The starting design was a 64-residue minibinder against 6-carboxy-5,6,7,8-tetrahydropterin synthase from Ignavibacteriota. All structures and binding outcomes here were computed rather than measured.

Target: MKIAKEFRWEMGHRLQCHKGKCYNLHGHSYKLLVEFSGGIEDNGMVLDYFDVKEIVGPIVEELDHAVIIYNKDTALLEAIKNLNSAHVVVNFESTAENLCRYFLKKIKEAKLPSNITDIMVKVYETENTYAEESVCLIDYSNHD

Starting binder: GNNNEDKKYLVLVFLYKDGKFILEREDGFDDKDDAHEAARYLREEYEKKYGEEKKYSVLVFKRQ

Computed backbone of the complex, before any changes:
Amino acid sequence: MKIAKEFRWEMGHRLQCHKGKCYNLHGHSYKLLVEFSGGIEDNGMVLDYFDVKEIVGPIVEELDHAVIIYNKDTALLEAIKNLNSAHVVVNFESTAENLCRYFLKKIKEAKLPSNITDIMVKVYETENTYAEESVCLIDYSNHD
Amino acid sequence: GNNNEDKKYLVLVFLYKDGKFILEREDGFDDKDDAHEAARYLREEYEKKYGEEKKYSVLVFKRQ
């Protein structure tokens, strides 16, 4: 069974290696769709939506009204630090694809209930353009 | 002094030229909605002068 919740935030970024209009610092009204897959528990739920908010909300809140900065973009980092503007430093270019990987990593660290088997995220930079990534939480390779 | 130093939100205007950026304007606000309203007026103003090639941005960020 699958359940999902949406989150929205405003964030600035630039893609330092990009040779187009994304090279300049700019902002998006982002949307994140988070989907959890798993078994229905005795309470009739896969995962309570309040718990989804408590897991994912702080991750989104840290990015909201902030600049996400690739650590190799030293010019942007210095400028934003000198302004005392909210920012998050990362070791990747902030493409929608890499933001999917970032969210999956952060959500996976939250130690989800054992009935949860899969996470899927979609990151939208516009109303209708998105990147999607999934992770399986079940590791069958060890055969314990 | 700079009356923006203790404000919760910043409205920043950047101008772009030859792959470089210049901070054109910095305004501070305690209220997020006031910051977004100011940003809306500034976008309207800068669009008239710089909008043809999108040589500007107006961004609202929290103060760190």
């Amino acid at each position: 069974m699958k359940i999902a919740k949406e989150f929205r935030w405003e964030m600035g970024h630039r893609l330092q290696c990009h040779k187009g209009k994304c090279y300049n610092l700019h902002g998006h009204s982002y949307k994140l769709l988070v989907e959890f897959s798993g078994g229905i528990e005795d309470n009739g739920m896969v995962l309570d939506y309040f718990d989804v908010k408590e897991i994912v909300g702080p991750i989104v809140e840290e990015l909201d009204h902030a600049v996400i900065i690739y650590n190799k973009d030293t010019a942007l980092l210095e400028a934003i630090k000198n302004l005392n503007s909210a920012h998050v430093v990362v070791n990747f270019e902030s493409t929608a694809e890499n933001l999917c990987r970032y969210f999956l990593k952060k959500i996976k660290e939250a130690k989800l209930p054992s009935n949860i088997t899969d996470i899927m995220v979609k990151v939208y930079e516009t109303e209708n353009t998105y990147a999607e990534e999934s992770v399986c939480l079940i590791d069958y390779s060890n055969h314990d | 002094g700079n009356n923006n130093e203790d404000k919760k939100y910043l409205v920043l205007v950047f101008l772009y030229k030859d792959g470089k950026f210049i901070l054109e304007r910095e305004d501070g606000f305690d209220d997020k909605d006031d910051a977004h309203e100011a940003a809306r007026y500034l976008r309207e103003e800068y669009e008239k002068k710089y909008g043809e090639e999108k040589k500007y941005s107006v961004l609202v960020f929290k103060r760190q």

The binder's third strand lay along the target, with Leu59 against target Leu25 and His26, Val60 on target His65, and Phe61 among target Gly12, His65, Ala66 and Val67. Binder Lys62 paired backbone to backbone with target His65 and Ala86, as did binder Gln64 with target Asn84. The first two strands added mostly hydrophobic contacts, and His36 on the binder's helix hydrogen-bonded to target His65.

## Mutant 1: G19L+F61L

G19L+F61L in the binder strengthened predicted binding, and this mutant became the current lead. Binder Leu61 kept target Ala66 and Val67, gave up Gly12 and His65, and reached Ser85, while binder Leu19 only grazed target Cys22. Binder Lys62 gained hydrogen bonds to the backbone of target Glu61 and Asp64, although the first two strands lost some packing. A smaller side chain at 61 may have let the strand settle better, but neither change was tested alone.

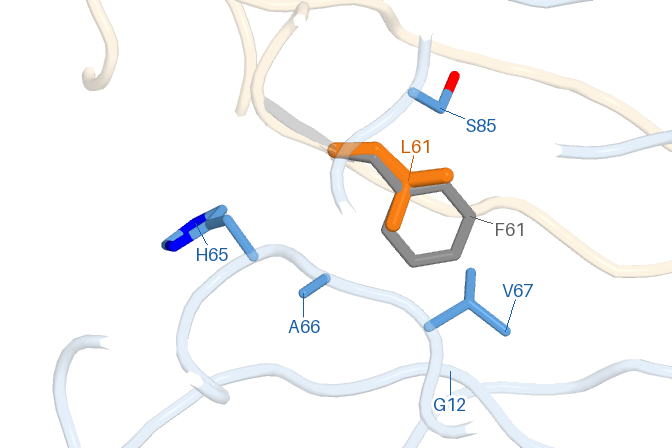
F61L beside target Gly12, His65, Ala66, Val67 and Ser85, with the old side chain gray, the new one orange and target residues blue. Only one of the repeated predictions is pictured each time, with dashes for its possible hydrogen bonds; the discussion ignores those that don't recur across predictions.

## Mutant 2: F14L+H36N

When the binder took on F14L+H36N, the predicted result was weaker binding. Binder Phe14 had rested on target Leu25 and Leu83, whereas leucine scarcely reached Leu25. Binder Asn36 kept the hydrogen bond to target His65 but lost histidine's contact with target Glu10. A new salt bridge from binder Lys32 to target Asp64 apparently could not offset the reduced packing.

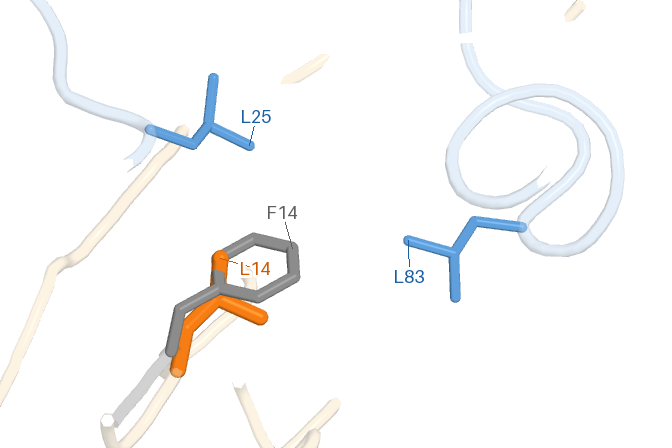
F14L with target Leu25 and Leu83.

## Mutant 3: L61F+Q64V

With L61F+Q64V included, the binder was predicted to fall far behind the current lead. Binder Phe61 returned to target Gly12 and His65 and left Ser85, while binder Val64 kept glutamine's contacts. That suggested the ring was the larger problem, even though it touched more of the target.

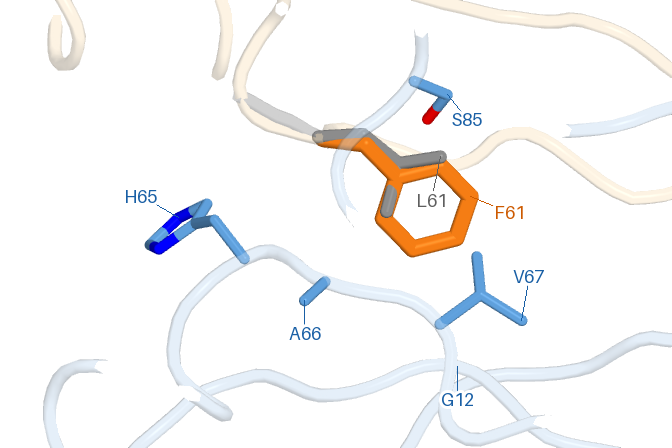
L61F among target Gly12, His65, Ala66, Val67 and Ser85.

## Mutant 4: Y9W+L59Y

The strand changes Y9W+L59Y greatly weakened predicted binding. Binder Tyr9 had leaned on target His65, and binder Leu59 on target Leu25 and His26. The larger side chains may have crowded these spots, but the mutant had no reliable placement to inspect.

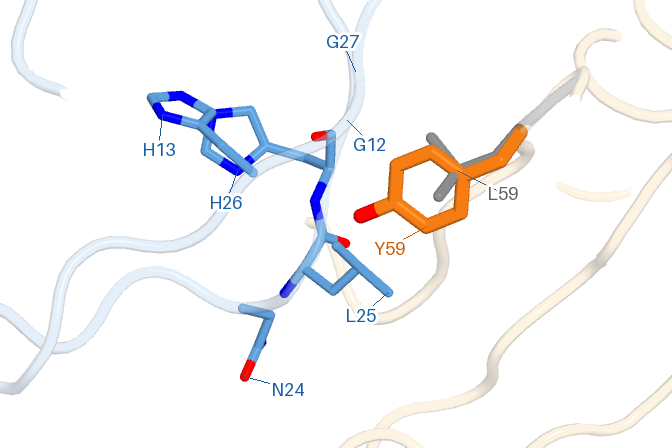
L59Y laid onto the earlier design's pose, near target Gly12, Leu25 and His26.

## Mutant 5: H36L+L59M

Giving the binder H36L+L59M brought a large loss of predicted binding, and its position on the target became uncertain. Leucine could not reproduce the hydrogen bond from binder His36 to target His65, and flexible methionine may have fitted target Leu25 and His26 less snugly. Either could have contributed.

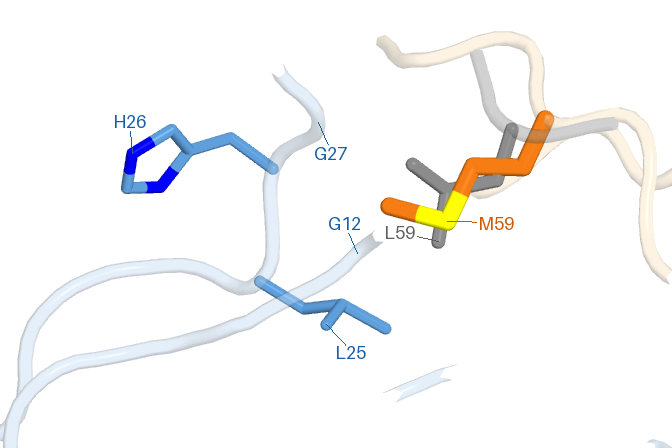
L59M near target Gly12, Leu25, His26 and Gly27.

## Mutant 6: V60N+L61K

Carrying V60N+L61K, the binder was expected to underperform the current lead by a wide margin. No dependable complex emerged. Both changes made nonpolar contact residues polar, and burying lysine's charge against target Ala66 and Val67 would probably be costly.

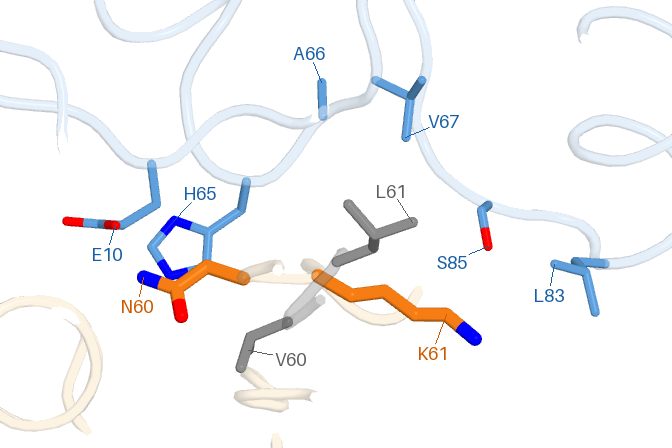
V60N+L61K near target Glu10, His65, Ala66 and Val67.

## Mutant 7: L59F+Q64V

L59F+Q64V, toward the binder's C-terminus, weakened predicted binding. Binder Phe59 kept target Leu25 and His26 and added Gly12, and binder Val64 preserved the backbone bond to target Asn84. Binder Lys62 gained contact with target Ala86, but binder Lys32 left target His65, so the ring may have nudged the binder out of its fit.

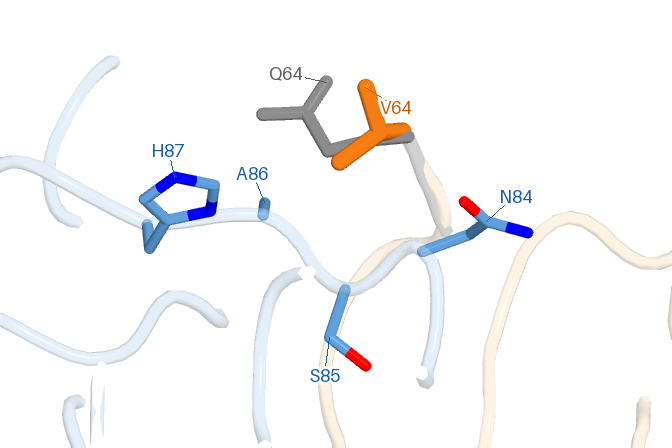
Q64V beside target Asn84, Ser85, Ala86 and His87.

## Mutant 8: L59F+L61F

Once the binder took on L59F+L61F, computed binding dropped sharply. The mutant could not be placed with any certainty. The two leucines had pointed from the same face of the strand, toward target Leu25 and Val67 among others, and two rings probably overfilled that space.

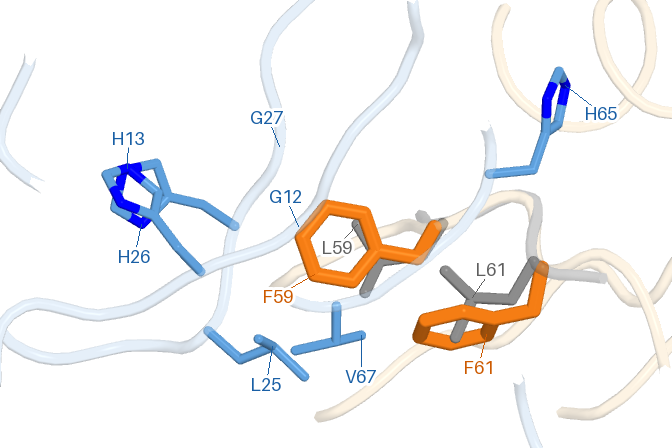
L59F+L61F near target Gly12, Leu25, His26, His65 and Val67.

## Mutant 9: N2Q+Y16L

With N2Q+Y16L included, the binder was predicted to outbind the current lead, and it took over that role. Binder Leu16 lost tyrosine's packing and hydrogen bond with target Leu25, kept Asn24 and gained Tyr23. Binder Leu10, Phe14 and Leu19 also picked up target Ser85, Ile80 and Tyr23, respectively. Position 2 made no lasting contact before or after, so Y16L was the likelier cause, though it was not isolated.

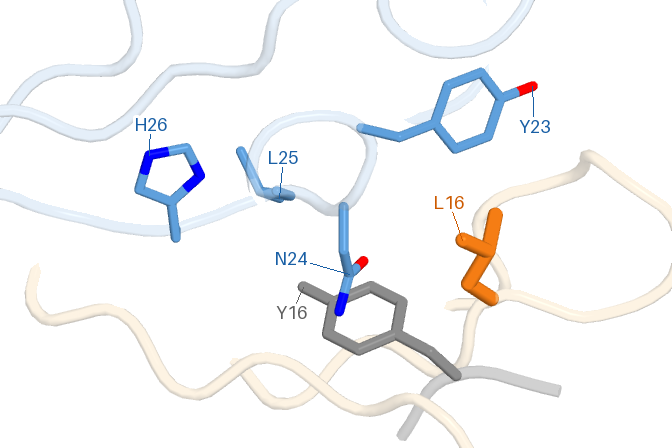
Y16L beside target Tyr23, Asn24, Leu25 and His26.

## Mutant 10: A38R+G51T

The helix and loop changes A38R+G51T left predicted binding about as it was and were not kept. Neither binder position engaged the target steadily with either side chain, which probably explained the tolerance.

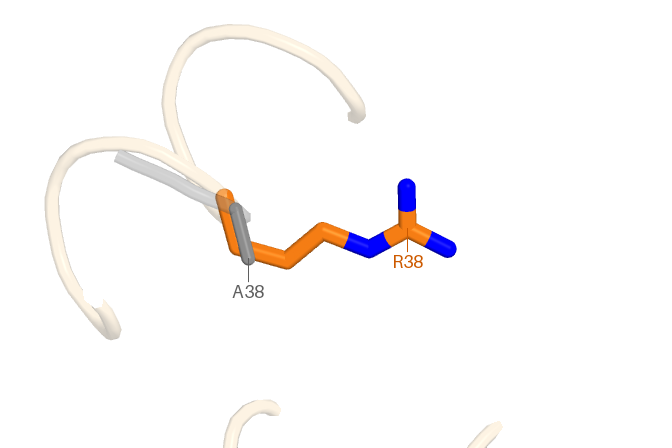
A38R, with no target residue close enough to draw.

## Mutant 11: L59F

When the binder took on L59F alone, the result was a large predicted loss. The fit of binder Leu59 against target Leu25 and His26 gave way to a poorly defined complex. Phenylalanine had found a place in mutant 7, on an earlier lead, but that mutant also lost ground, suggesting that a ring suited this spot poorly.

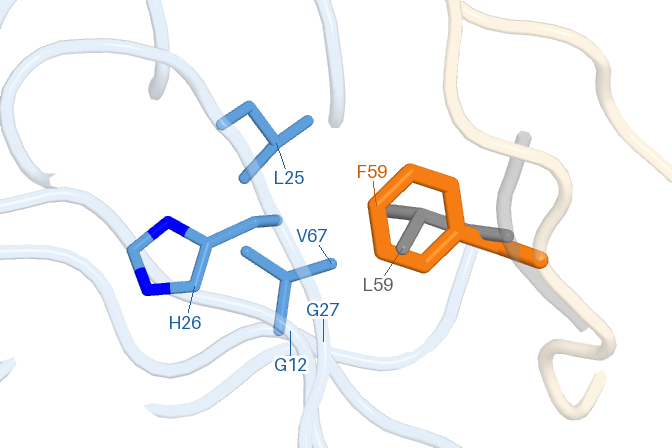
L59F near target Gly12, Leu25, His26 and Val67.

## Mutant 12: K62W

As long as it carried K62W, the binder was predicted to trail far behind the current lead. Tryptophan kept the backbone pairing with target His65 and Ala86. It lost lysine's salt bridge to target Glu61 and the hydrogen bonds to the backbone of target Glu61 and Asp64. This acidic, carbonyl-rich end of a target helix appeared to favor a positively charged donor.

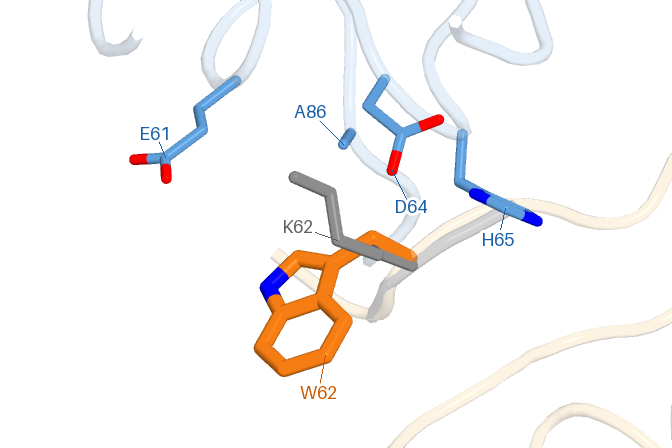
K62W with target Glu61, Asp64, His65 and Ala86.

## Mutant 13: V60G

V60G in the binder's third strand severely weakened predicted binding, leaving no trustworthy pose. Glycine removed the side chain that had rested on target His65. It may also have loosened the strand, since valine favors β structure and glycine does not.

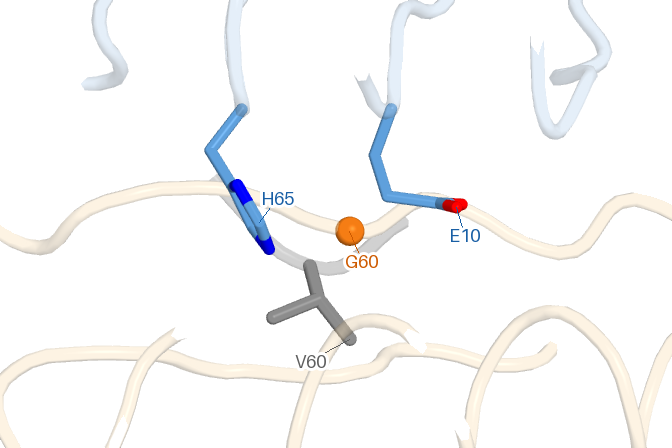
V60G beside target Glu10 and His65.

## Mutant 14: R63N

Giving the binder R63N improved predicted binding, and this mutant became the current lead. Arginine and asparagine both merely brushed target Asn84, so the contacts did not explain the gain.

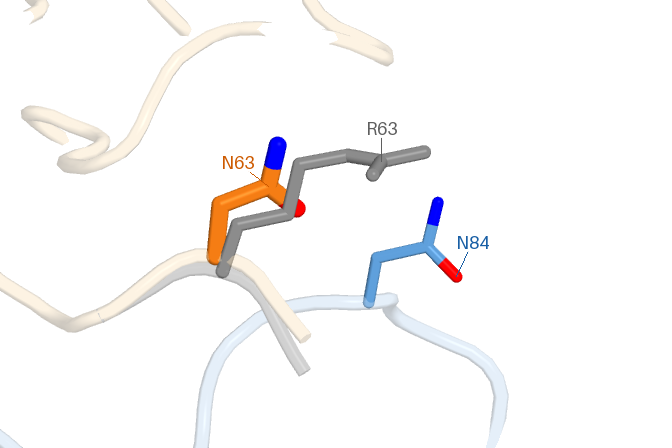
R63N beside target Asn84.

## Mutant 15: L61F+N63R

With L61F+N63R included, the binder was expected to bind far more weakly than the current lead. Binder Leu61 had nestled against target His65, Ala66, Val67 and Ser85, whereas the mutant found no clear seat. N63R undid the preceding gain, and the result also agreed with earlier signs against binder Phe61.

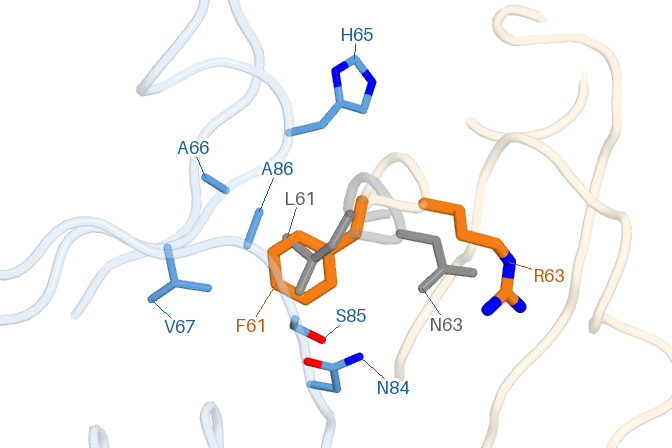
L61F+N63R near target His65, Ala66, Val67, Asn84 and Ser85.

## Mutant 16: K55T+Q64L

K55T+Q64L in the binder left predicted binding essentially unchanged and was not carried forward. Binder position 55 still only skimmed target Asn24, and binder Leu64 kept target Ala86 and the backbone bond to Asn84. Binder Lys54 gained a backbone hydrogen bond to target Asn24 while binder Phe14 lost target Leu83, perhaps an even trade.

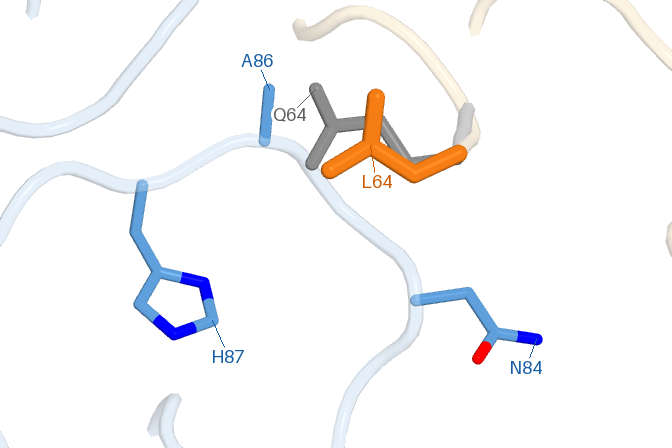
Q64L with target Asn84, Ala86 and His87.

## Mutant 17: L12E+L61K

When the binder took on L12E+L61K, predicted binding fell steeply, and no credible arrangement remained. Binder Leu12 had only lightly touched target Leu83 and Ser85, while binder Leu61 had been well packed. As in mutant 6, a buried lysine was a plausible cause, though its partner change could also have mattered.

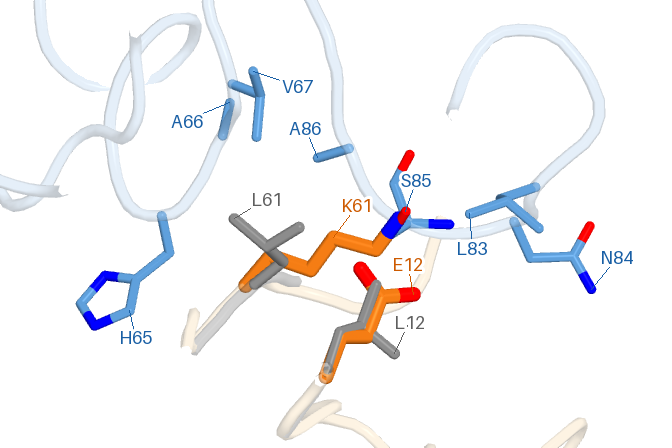
L12E+L61K laid onto the earlier design's pose, near target Ala66, Val67, Leu83 and Ser85.

## The final design

Mutant 14 was the best overall, carrying N2Q+Y16L+G19L+F61L+R63N. It was predicted to bind far better than the start, through a well-defined interface.

Final binder: GQNNEDKKYLVLVFLLKDLKFILEREDGFDDKDDAHEAARYLREEYEKKYGEEKKYSVLVLKNQ

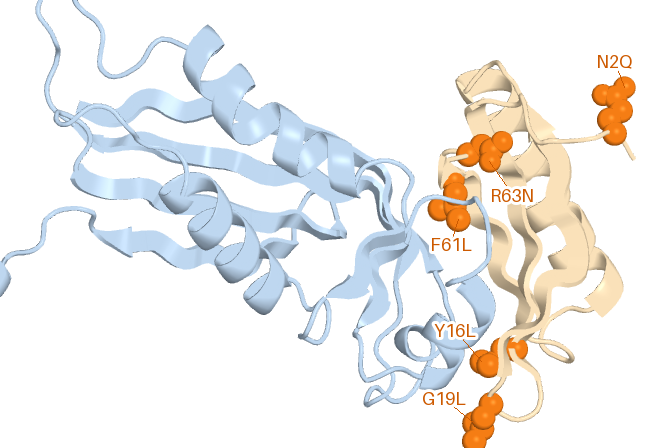
The final complex, with the target pale blue, the binder pale orange and side chains that differ from the start as orange spheres.

## What the target favored

The predictions favored a binder strand and tail paired with the backbone of target His65, Ala86 and Asn84, with binder positions 59 to 62 carrying the interface. They preferred leucine at 59 against target Leu25 and His26, valine at 60 on target His65, leucine at 61 against target Ala66 and Val67, and lysine at 62 toward target Glu61 and Asp64.

Around that core, binder Phe14, Leu16, Leu19 and His36 were supported only by paired changes, and Asn63 helped for no visible reason. Binder positions 38, 51, 55 and 64 seemed tolerant. The predictions argued against aromatic rings at 59, 61 or 62, glycine at 60 and, less directly, methionine at 59 or polar and charged side chains at 60 and 61.